Student: The target is thioredoxin from Mollicutes: MVKKITEQEFENERIGTILVDFYADWCGPCKMVSPIVDELSEDNNDIAFRKVNVDEEANLAIRYNVRSIPTLILFKEGKEVDRVVGFAPKQKLQSWLDSHK

The starting antibody Fv is: VH: QVQLVQSGAEVKETGESLNISCKVSGNISTDLIVSWVRQMPGNGLEWMGRIDPDNSAKNYRPSFQGHVTISADKSTSTAYLQWRSLKASDTAMYYCARESPFDEEEGEYYEAFDIWGQGTMVTVSS VL: EIVMTQSPLTLPVTPGAPASISCRSSQSLDLFNGNSRLDWYLQKPGQSPQLLIYLASKRASGVPDRFSGSGSGTDFTLKISRVEAEDVGVYYCMQNLRHADFGQGTRLEIK

Modelled complex:
């Protein structure tokens, strides 16, 4: 299961490859992306998977200009390298992750 | 068939409280999100906020935050829009609408307002 | 807030003629999958709004083929190939990526 993190926890995780799922509890597409991200986390042990509730962590969402949800942001060594805006099926998300390996 | 039935028209005075309702009936999916939309006389549509009745998560347009309260009762499938103290500028038609989360044909989420209530006219006199 | 700007604001049309309404957003509405999350609504006189187009180009159930939507990024168009009397009303574009924002509306009139 993908761990929900705070801004402080995010700042403490700056090493390696990290995927962050920005979501909200009222967001229908987010609810469908969540199980897909859970599956991806089981299939991609070289990536740390995290989720951030934008209503609880507003400053983090502002910092990364998250204007739409869901938004998946891929970080390498603390730097954003790419993002996915909106729902996407597992196969497309896996291909996207693979393109950054 | 899903229907949204709103409470009747209201005539109020400045400073009074008000609670209007939007009851969702019919073949209800578990993925129900309700939005409130204001239309001031002679003006366009203005989204106010939304609520997920299952978990009470809500999202407001910033200009309405603190001015109105959106709530829901999961057991009766009813959403509410509430004012503690009405202003004359609250005179408007208020609609509730359901967000449609999934298009099976497109395999895509789009959250369009596919079903609307009939509207509740609120008139506030000073 | 994403600003949604429609043009024209009033559109007089001869019955049977085509009509075109423009909507511009202050930010891209594009999704990863290539769709754009832009809706069109019609409010007929004295009625609640009704959904016409979702995802920029998809017709909602029961909407006639004469309505079509197109566009991507920040520029979107609703077209009516042959305007009928029942098409009179106010047309709104809307985006709903996180907060919902409507355009100011386009009043379609028969002249």
């Amino acid at each position: 299961m993908v761990k929900k993190i705070t801004e402080q926890e995010f700042e403490n995780e700056r090493i390696g490859t990290i995927l962050v799922d920005f979501y909200a509890d009222w967001c229908g597409p987010c609810k469908m992306v969540s199980p897909i991200v859970d599956e991806l986390s089981e299939d991609n042990n070289d990536i740390a998977f995290r989720k951030v509730n934008v209503d609880e962590e507003a400053n983090l969402a502002i910092r990364y200009n998250v204007r739409s949800i869901p938004t998946l942001i891929l970080f390498k060594e603390g730097k954003e390298v790419d993002r996915v805006v909106g729902f996407a099926p597992k196969q497309k998300l896996q291909s996207w992750l693979d393109s950054h390996k | 068939q899903v229907q949204l039935v709103q409470s009747g028209a209201e005539v109020k005075e400045t400073g009074e409280s008000l609670n209007i309702s939007c009851k969702v009936s019919g073949n209800i999916s578990t993925d129900l999100i309700v939005s409130w939309v204001r239309q001031m006389p002679g003006n366009g549509l203005e989204w106010m906020g939304r609520i997920d009745p299952d978990n009470s998560a809500k999202n407001y347009r910033p200009s309405f935050q603190g001015h109105v309260t959106i709530s829901a009762d999961k057991s009766t499938s009813t959403a509410y829009l509430q004012w503690r103290s009405l202003k004359a500028s609250d005179t408007a038609m208020y609609y509730c609408a359901r967000e449609s989360p999934f298009d099976e044909e497109e395999g895509e989420y789009y959250e369009a307002f596919d079903i609307w209530g009939q509207g509740t006219m609120v008139t506030v006199s000073s | 807030e994403i600003v949604m700007t429609q043009s024209p604001l009033t559109l007089p049309v001869t019955p049977g003629a085509p009509a075109s309404i423009s909507c511009r957003s202050s930010q891209s509405l594009d999704l990863f999958n290539g769709n754009s999350r832009l809706d069109w609504y019609l409010q007929k006189p004295g009625q609640s709004p009704q959904l016409l187009i979702y995802l920029a180009s998809k017709r909602a159930s029961g909407v006639p083929d004469r309505f079509s939507g197109s566009g991507s990024g920040t520029d979107f168009t609703l077209k009516i190939s042959r305007v009928e009397a029942e098409d009179v009303g106010v047309y709104y574009c809307m985006q709903n990526l996180r907060h919902a924002d409507f355009g100011q509306g386009t009043r379609l009139e028969i002249k």

Where do they meet?

Tutor: The site spans the target's D25 to M32, V66 to I69, and V84 to W96, with numbering sequential along each chain. VH faces the first stretch, and VL mainly the other two. Every structure here is computed, and every effect is a model's estimate rather than a measurement.

Student: What does VL L31F do in the first trial?

Tutor: VL L31, in CDR-L1, only grazes target V85 and G86. Predicted affinity is far lower with phenylalanine. No reliable pose emerges, so crowding by the ring is only a guess.

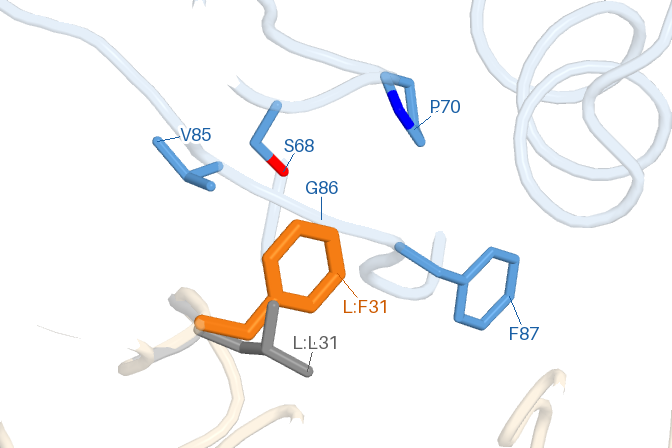
VL L31F is overlaid on the starting pose near target V85, G86 and F87, with the old side chain gray, the new one orange and target residues blue. Only one of the repeated predictions is pictured each time, with dashes for its possible hydrogen bonds; a bond that most other predictions lack is treated as absent in the text.

Student: What about VH P101Y with VH Y109V?

Tutor: Both lie in CDR-H3. VH P101 has no consistent contact, while VH Y109 rests against target G28, P29, M32 and F87. The pair is expected to help and enters the working design. The new tyrosine covers target G28, P29 and M32, and valine keeps P29, M32 and F87. Sharing this nonpolar patch may improve the fit, though neither mutation is isolated.

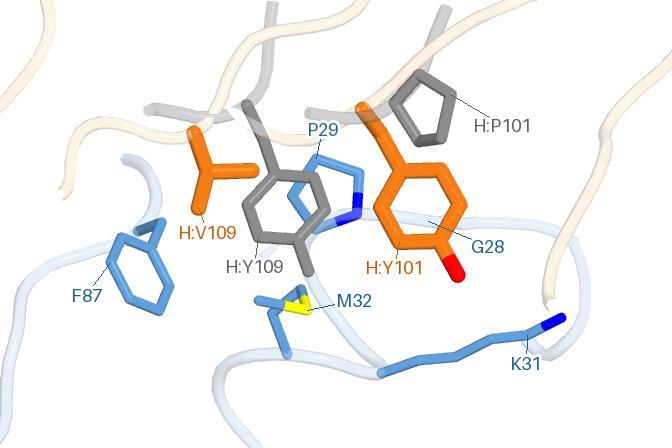
VH P101Y and Y109V appear with target G28, P29, M32 and F87.

Student: And VH I33Y with VH V109W?

Tutor: VH I33, in CDR-H1, brushes target W26 and K31; VH V109 meets target P29, M32 and F87. This combination is predicted to be very damaging. Its pose is uncertain, and either larger ring might be too bulky.

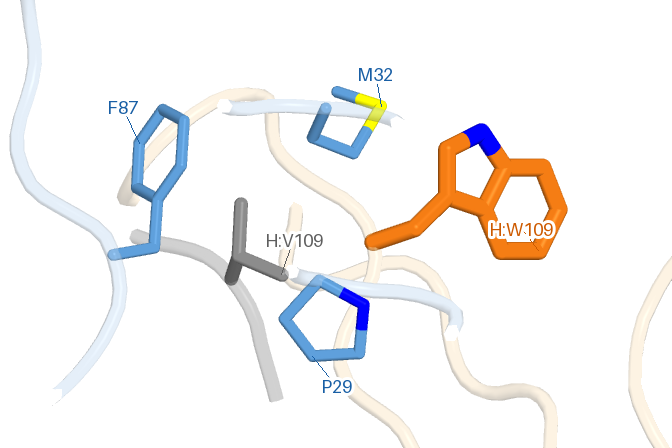
VH V109W is overlaid on the earlier pose beside target P29, M32 and F87.

Student: How does VL R98M fare?

Tutor: This CDR-L3 arginine touches target W26, V54 and R67 and hydrogen-bonds to the V66 backbone. The variant is predicted to bind more tightly and becomes the working design. Methionine lies against target W26, R67, S68 and I69. A flexible, uncharged chain probably suits this partly hydrophobic spot and avoids repelling target R67.

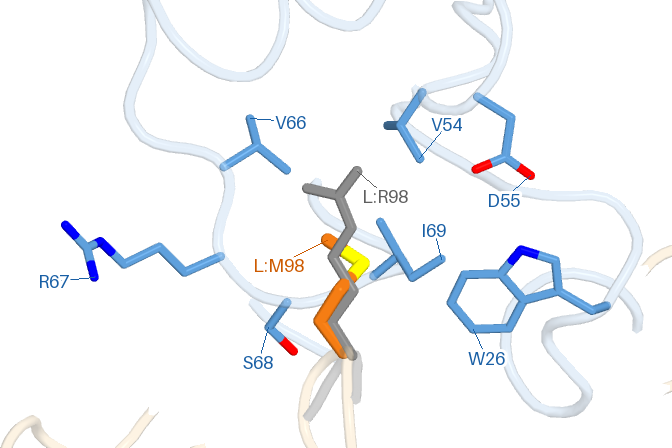
VL R98M is shown among target W26, V66, R67, S68 and I69.

Student: What if VL L31D accompanies VL M98L?

Tutor: VL L31 now rests on target V85, and VL M98 has the contacts just described. Predicted affinity is about the same, so neither mutation is kept. Aspartate skims target V85 to F87, while leucine retains target W26, R67 and I69. New hydrogen bonds, from VL N33 to target K92 and between the VL L97 and target I69 backbones, may offset lost packing.

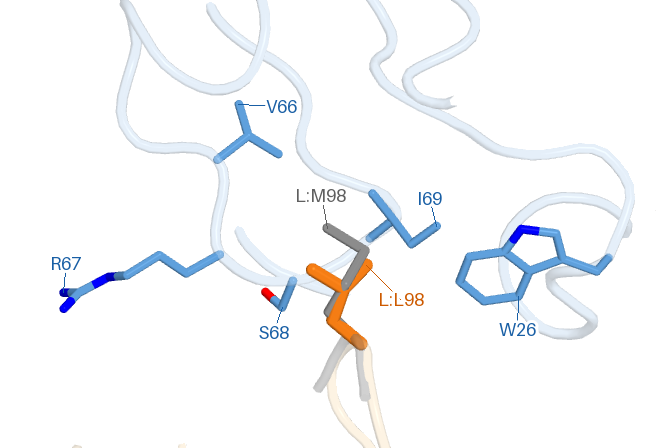
VL M98L is shown with target W26, R67, S68 and I69.

Student: What happens with VL Q27D?

Tutor: This CDR-L1 glutamine leans on target R67. The mutation is predicted to be tolerated, without clear gain, and the working design stands. Aspartate forms a salt bridge with that arginine, perhaps too exposed to water to add much.

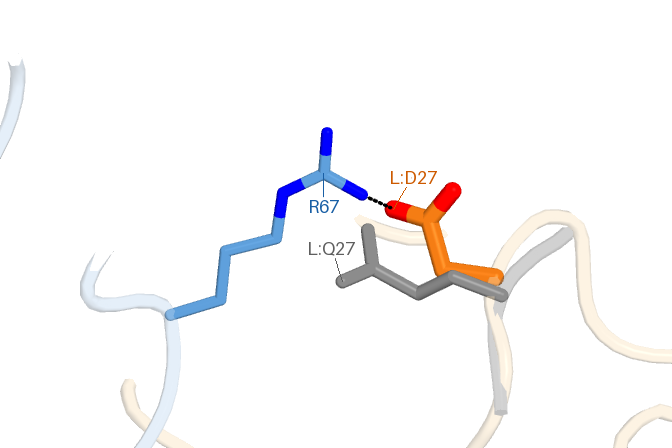
VL Q27D appears beside target R67.

Student: And VH D52I?

Tutor: VH D52, in CDR-H2, makes a salt bridge with target K31. Replacing it is expected to hurt. Isoleucine touches target W26 and VH D31 takes over the bridge, but VH N55 loses its hydrogen bond to the target D25 backbone. The original polar network seems worth more than the added packing.

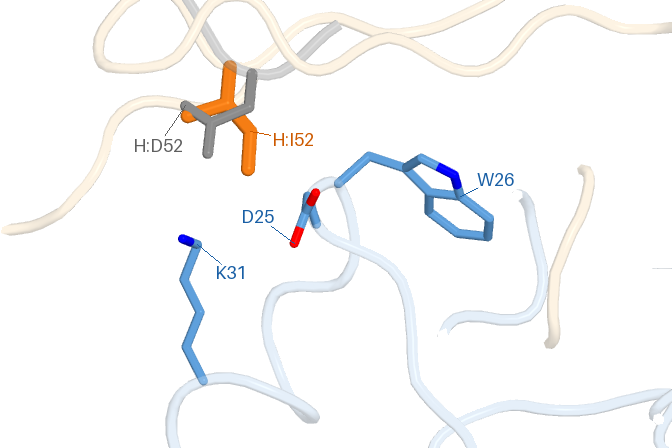
VH D52I is shown with target D25, W26 and K31.

Student: How about VH D31E plus VL L31V?

Tutor: VH D31, in CDR-H1, scarcely reaches target M32, and VL L31 contacts target V85. Predicted affinity is lower. Glutamate grazes target K31, and valine stays on target V85. VL N33 gains contact with target K92, but VL F32 loses target W96. That loss may matter, though neither mutation can be singled out.

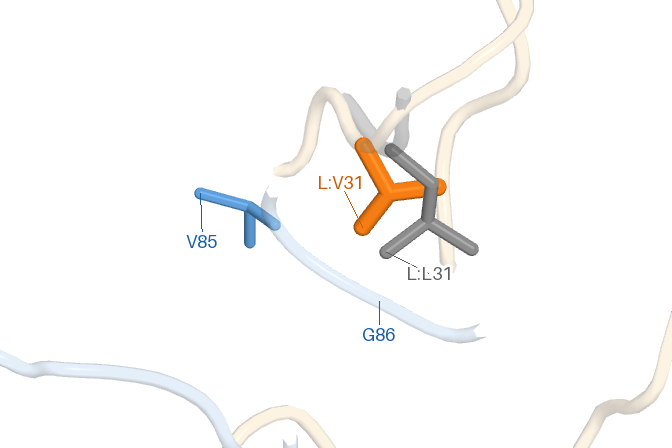
VL L31V appears next to target V85 and G86.

Student: What comes of VH D52Q with VH V109L?

Tutor: The aspartate pairs with target K31, and the valine covers target P29, M32 and F87. This variant is predicted to bind much more weakly. Glutamine touches target K31 without a salt bridge, and leucine misses target F87. Either loss could contribute.

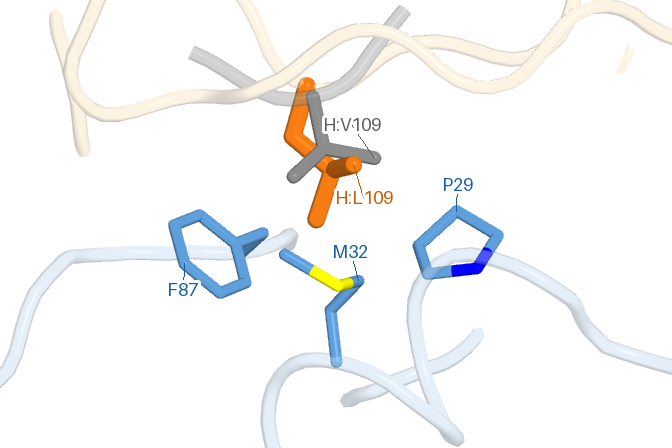
VH V109L is shown with target P29, M32 and F87.

Student: And VL F32K with VL L97K?

Tutor: VL F32, in CDR-L1, nestles against target V84, A88 and W96, with a backbone hydrogen bond to V85. VL L97, in CDR-L3, touches target S68. The lysines are expected to hurt badly. There is no dependable pose to inspect, but a charge plausibly suits the phenylalanine's hydrophobic site poorly.

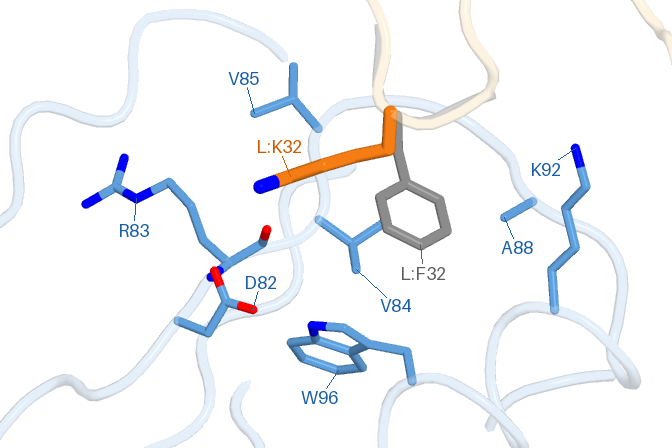
VL F32K is overlaid on the earlier pose near target V84, V85, A88 and W96.

Student: Suppose VH D52Q comes with VH V109W?

Tutor: Again, the old residues bridge to target K31 and cover target P29, M32 and F87. Predicted affinity is far lower. Glutamine hydrogen-bonds to target K31, and tryptophan meets target G28, P29 and M32. Both glutamine trials lose the salt bridge and the contact with target F87, so these possible causes remain entangled.

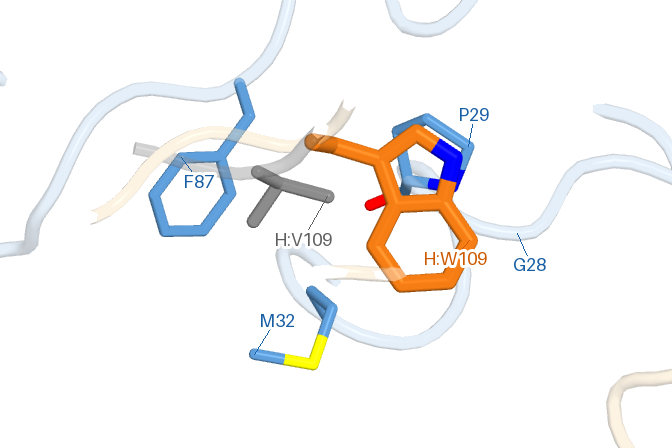
VH V109W appears with target G28, P29, M32 and F87.

Student: What about VH V109Y with VH E111T?

Tutor: The valine sits on that same patch, and VH E111, also in CDR-H3, touches target P29. The pair is predicted to be tolerated, with little change, and is not carried forward. Tyrosine contacts target M32 and F87, while threonine keeps target P29. Apparently VH 111 can do without a charge here.

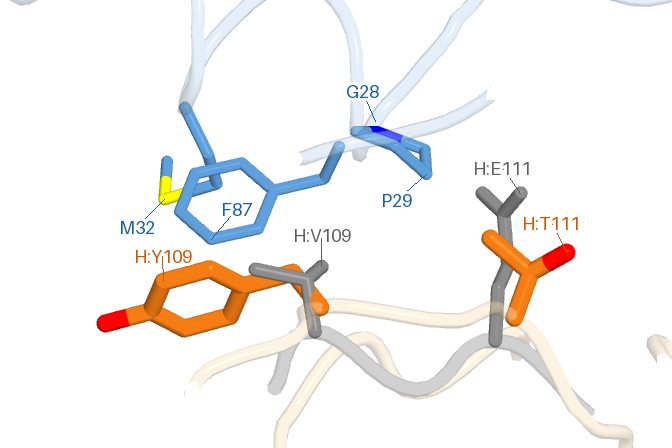
VH V109Y and E111T are shown with target P29, M32 and F87.

Student: How do VL L31A and VL F32L fare together?

Tutor: The original leucine rests on target V85, and the phenylalanine on target V84, A88 and W96. These mutations are predicted to be severely damaging. Alanine hardly reaches target V85. The new leucine meets target V84, A88 and K92 but lacks the W96 contact and V85 backbone bond. VL R37 gains target G86, while VH V109 loses target P29. The smaller side chains probably underfill the site.

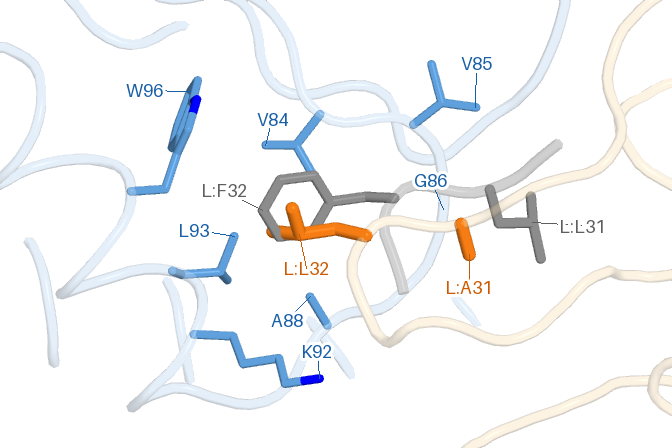
VL L31A and F32L appear with target V84, V85, A88, K92 and W96.

Student: And VH E111D with VL Q27D?

Tutor: VH E111 touches target P29, and VL Q27 touches target R67. Together the mutations are predicted to be advantageous, and both join the working design. VH D111 stays on target P29, VL D27 forms its salt bridge, and VL L97 gains a backbone bond with target I69. Since VL Q27D alone changes little, the shorter VH side chain or the combination is likely responsible.

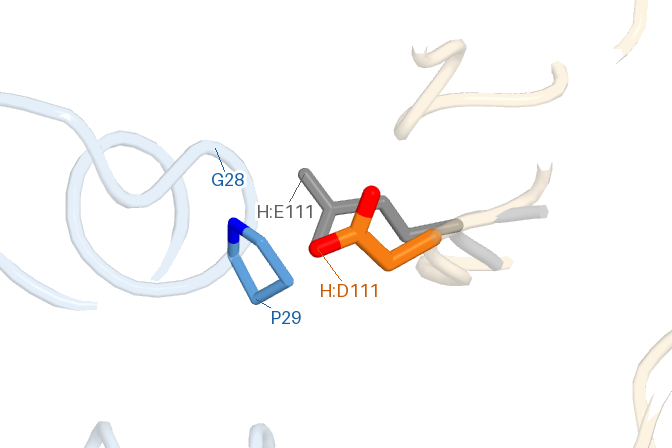
VH E111D is shown beside target G28 and P29.

Student: What does VH I33W do?

Tutor: The isoleucine only skims target W26 and K31. With tryptophan, the design is predicted to bind more weakly. The ring hydrogen-bonds to the target W26 backbone and touches target G28 and K31. However, VH D111 loses target P29, and VL L97 loses its bond to target I69, suggesting that the bulk shifts the wider interface.

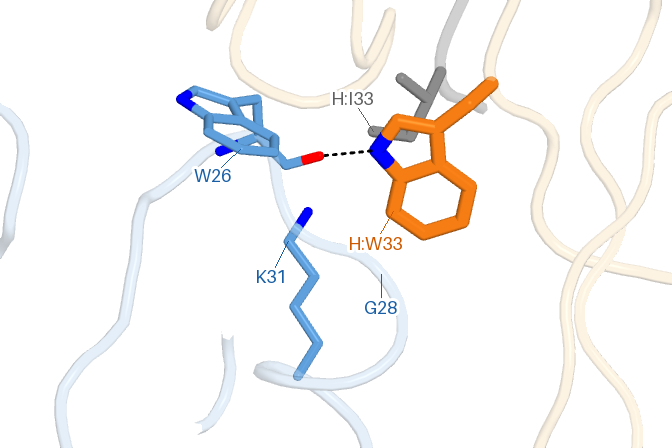
VH I33W appears with target W26, G28 and K31.

Student: And VH D52E?

Tutor: The aspartate still pairs with target K31. Predicted affinity is much lower with glutamate. The salt bridge survives and VH D31 gains contact with target K31, while the bond between VL L97 and target I69 disappears. These contacts hardly explain so large an effect; the extra length may strain the fit.

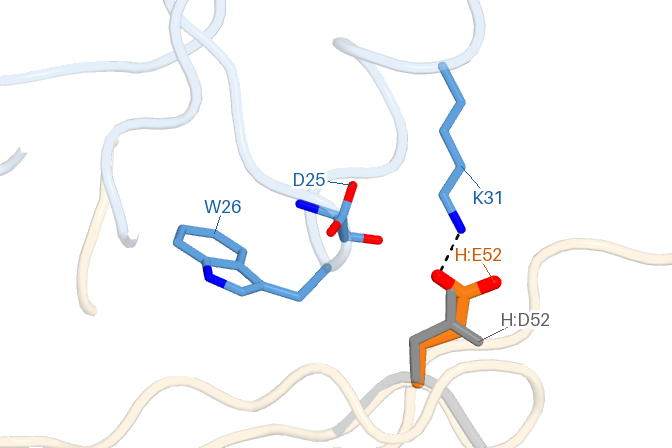
VH D52E is shown with target D25, W26 and K31.

Student: Which design is best overall?

Tutor: The working design with VH P101Y, Y109V and E111D, plus VL Q27D and R98M, is predicted to bind far more tightly than the start. Its sequence is: VH: QVQLVQSGAEVKETGESLNISCKVSGNISTDLIVSWVRQMPGNGLEWMGRIDPDNSAKNYRPSFQGHVTISADKSTSTAYLQWRSLKASDTAMYYCARESYFDEEEGEVYDAFDIWGQGTMVTVSS VL: EIVMTQSPLTLPVTPGAPASISCRSSDSLDLFNGNSRLDWYLQKPGQSPQLLIYLASKRASGVPDRFSGSGSGTDFTLKISRVEAEDVGVYYCMQNLMHADFGQGTRLEIK

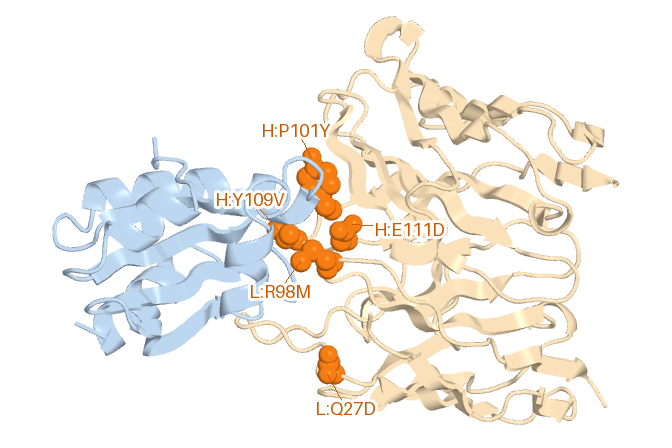
The whole final complex shows the target in pale blue, the binder in pale orange and the mutated side chains as orange spheres.

Student: So what does this target want from a binder?

Tutor: The predictions favor nonpolar coverage with precisely placed charges. Over target P29, M32 and F87, they favor tyrosine at VH 101 paired with valine at VH 109, although tyrosine there is tolerated alongside VH E111T. Between target W26 and I69, they favor an uncharged, hydrophobic residue such as methionine at VL 98. Phenylalanine at VL 32 appears to suit target V84, A88 and W96, though it is never changed alone.

Among charged residues, they favor aspartate specifically at VH 52, facing target K31, and aspartates at VH 111 and VL 27 together. They argue against large aromatics at VL 31 or VH 33, paired lysines at VL 32 and 97, and shrinking VL 31 and 32 together. A new contact is not expected to help much if making it disturbs the fit elsewhere.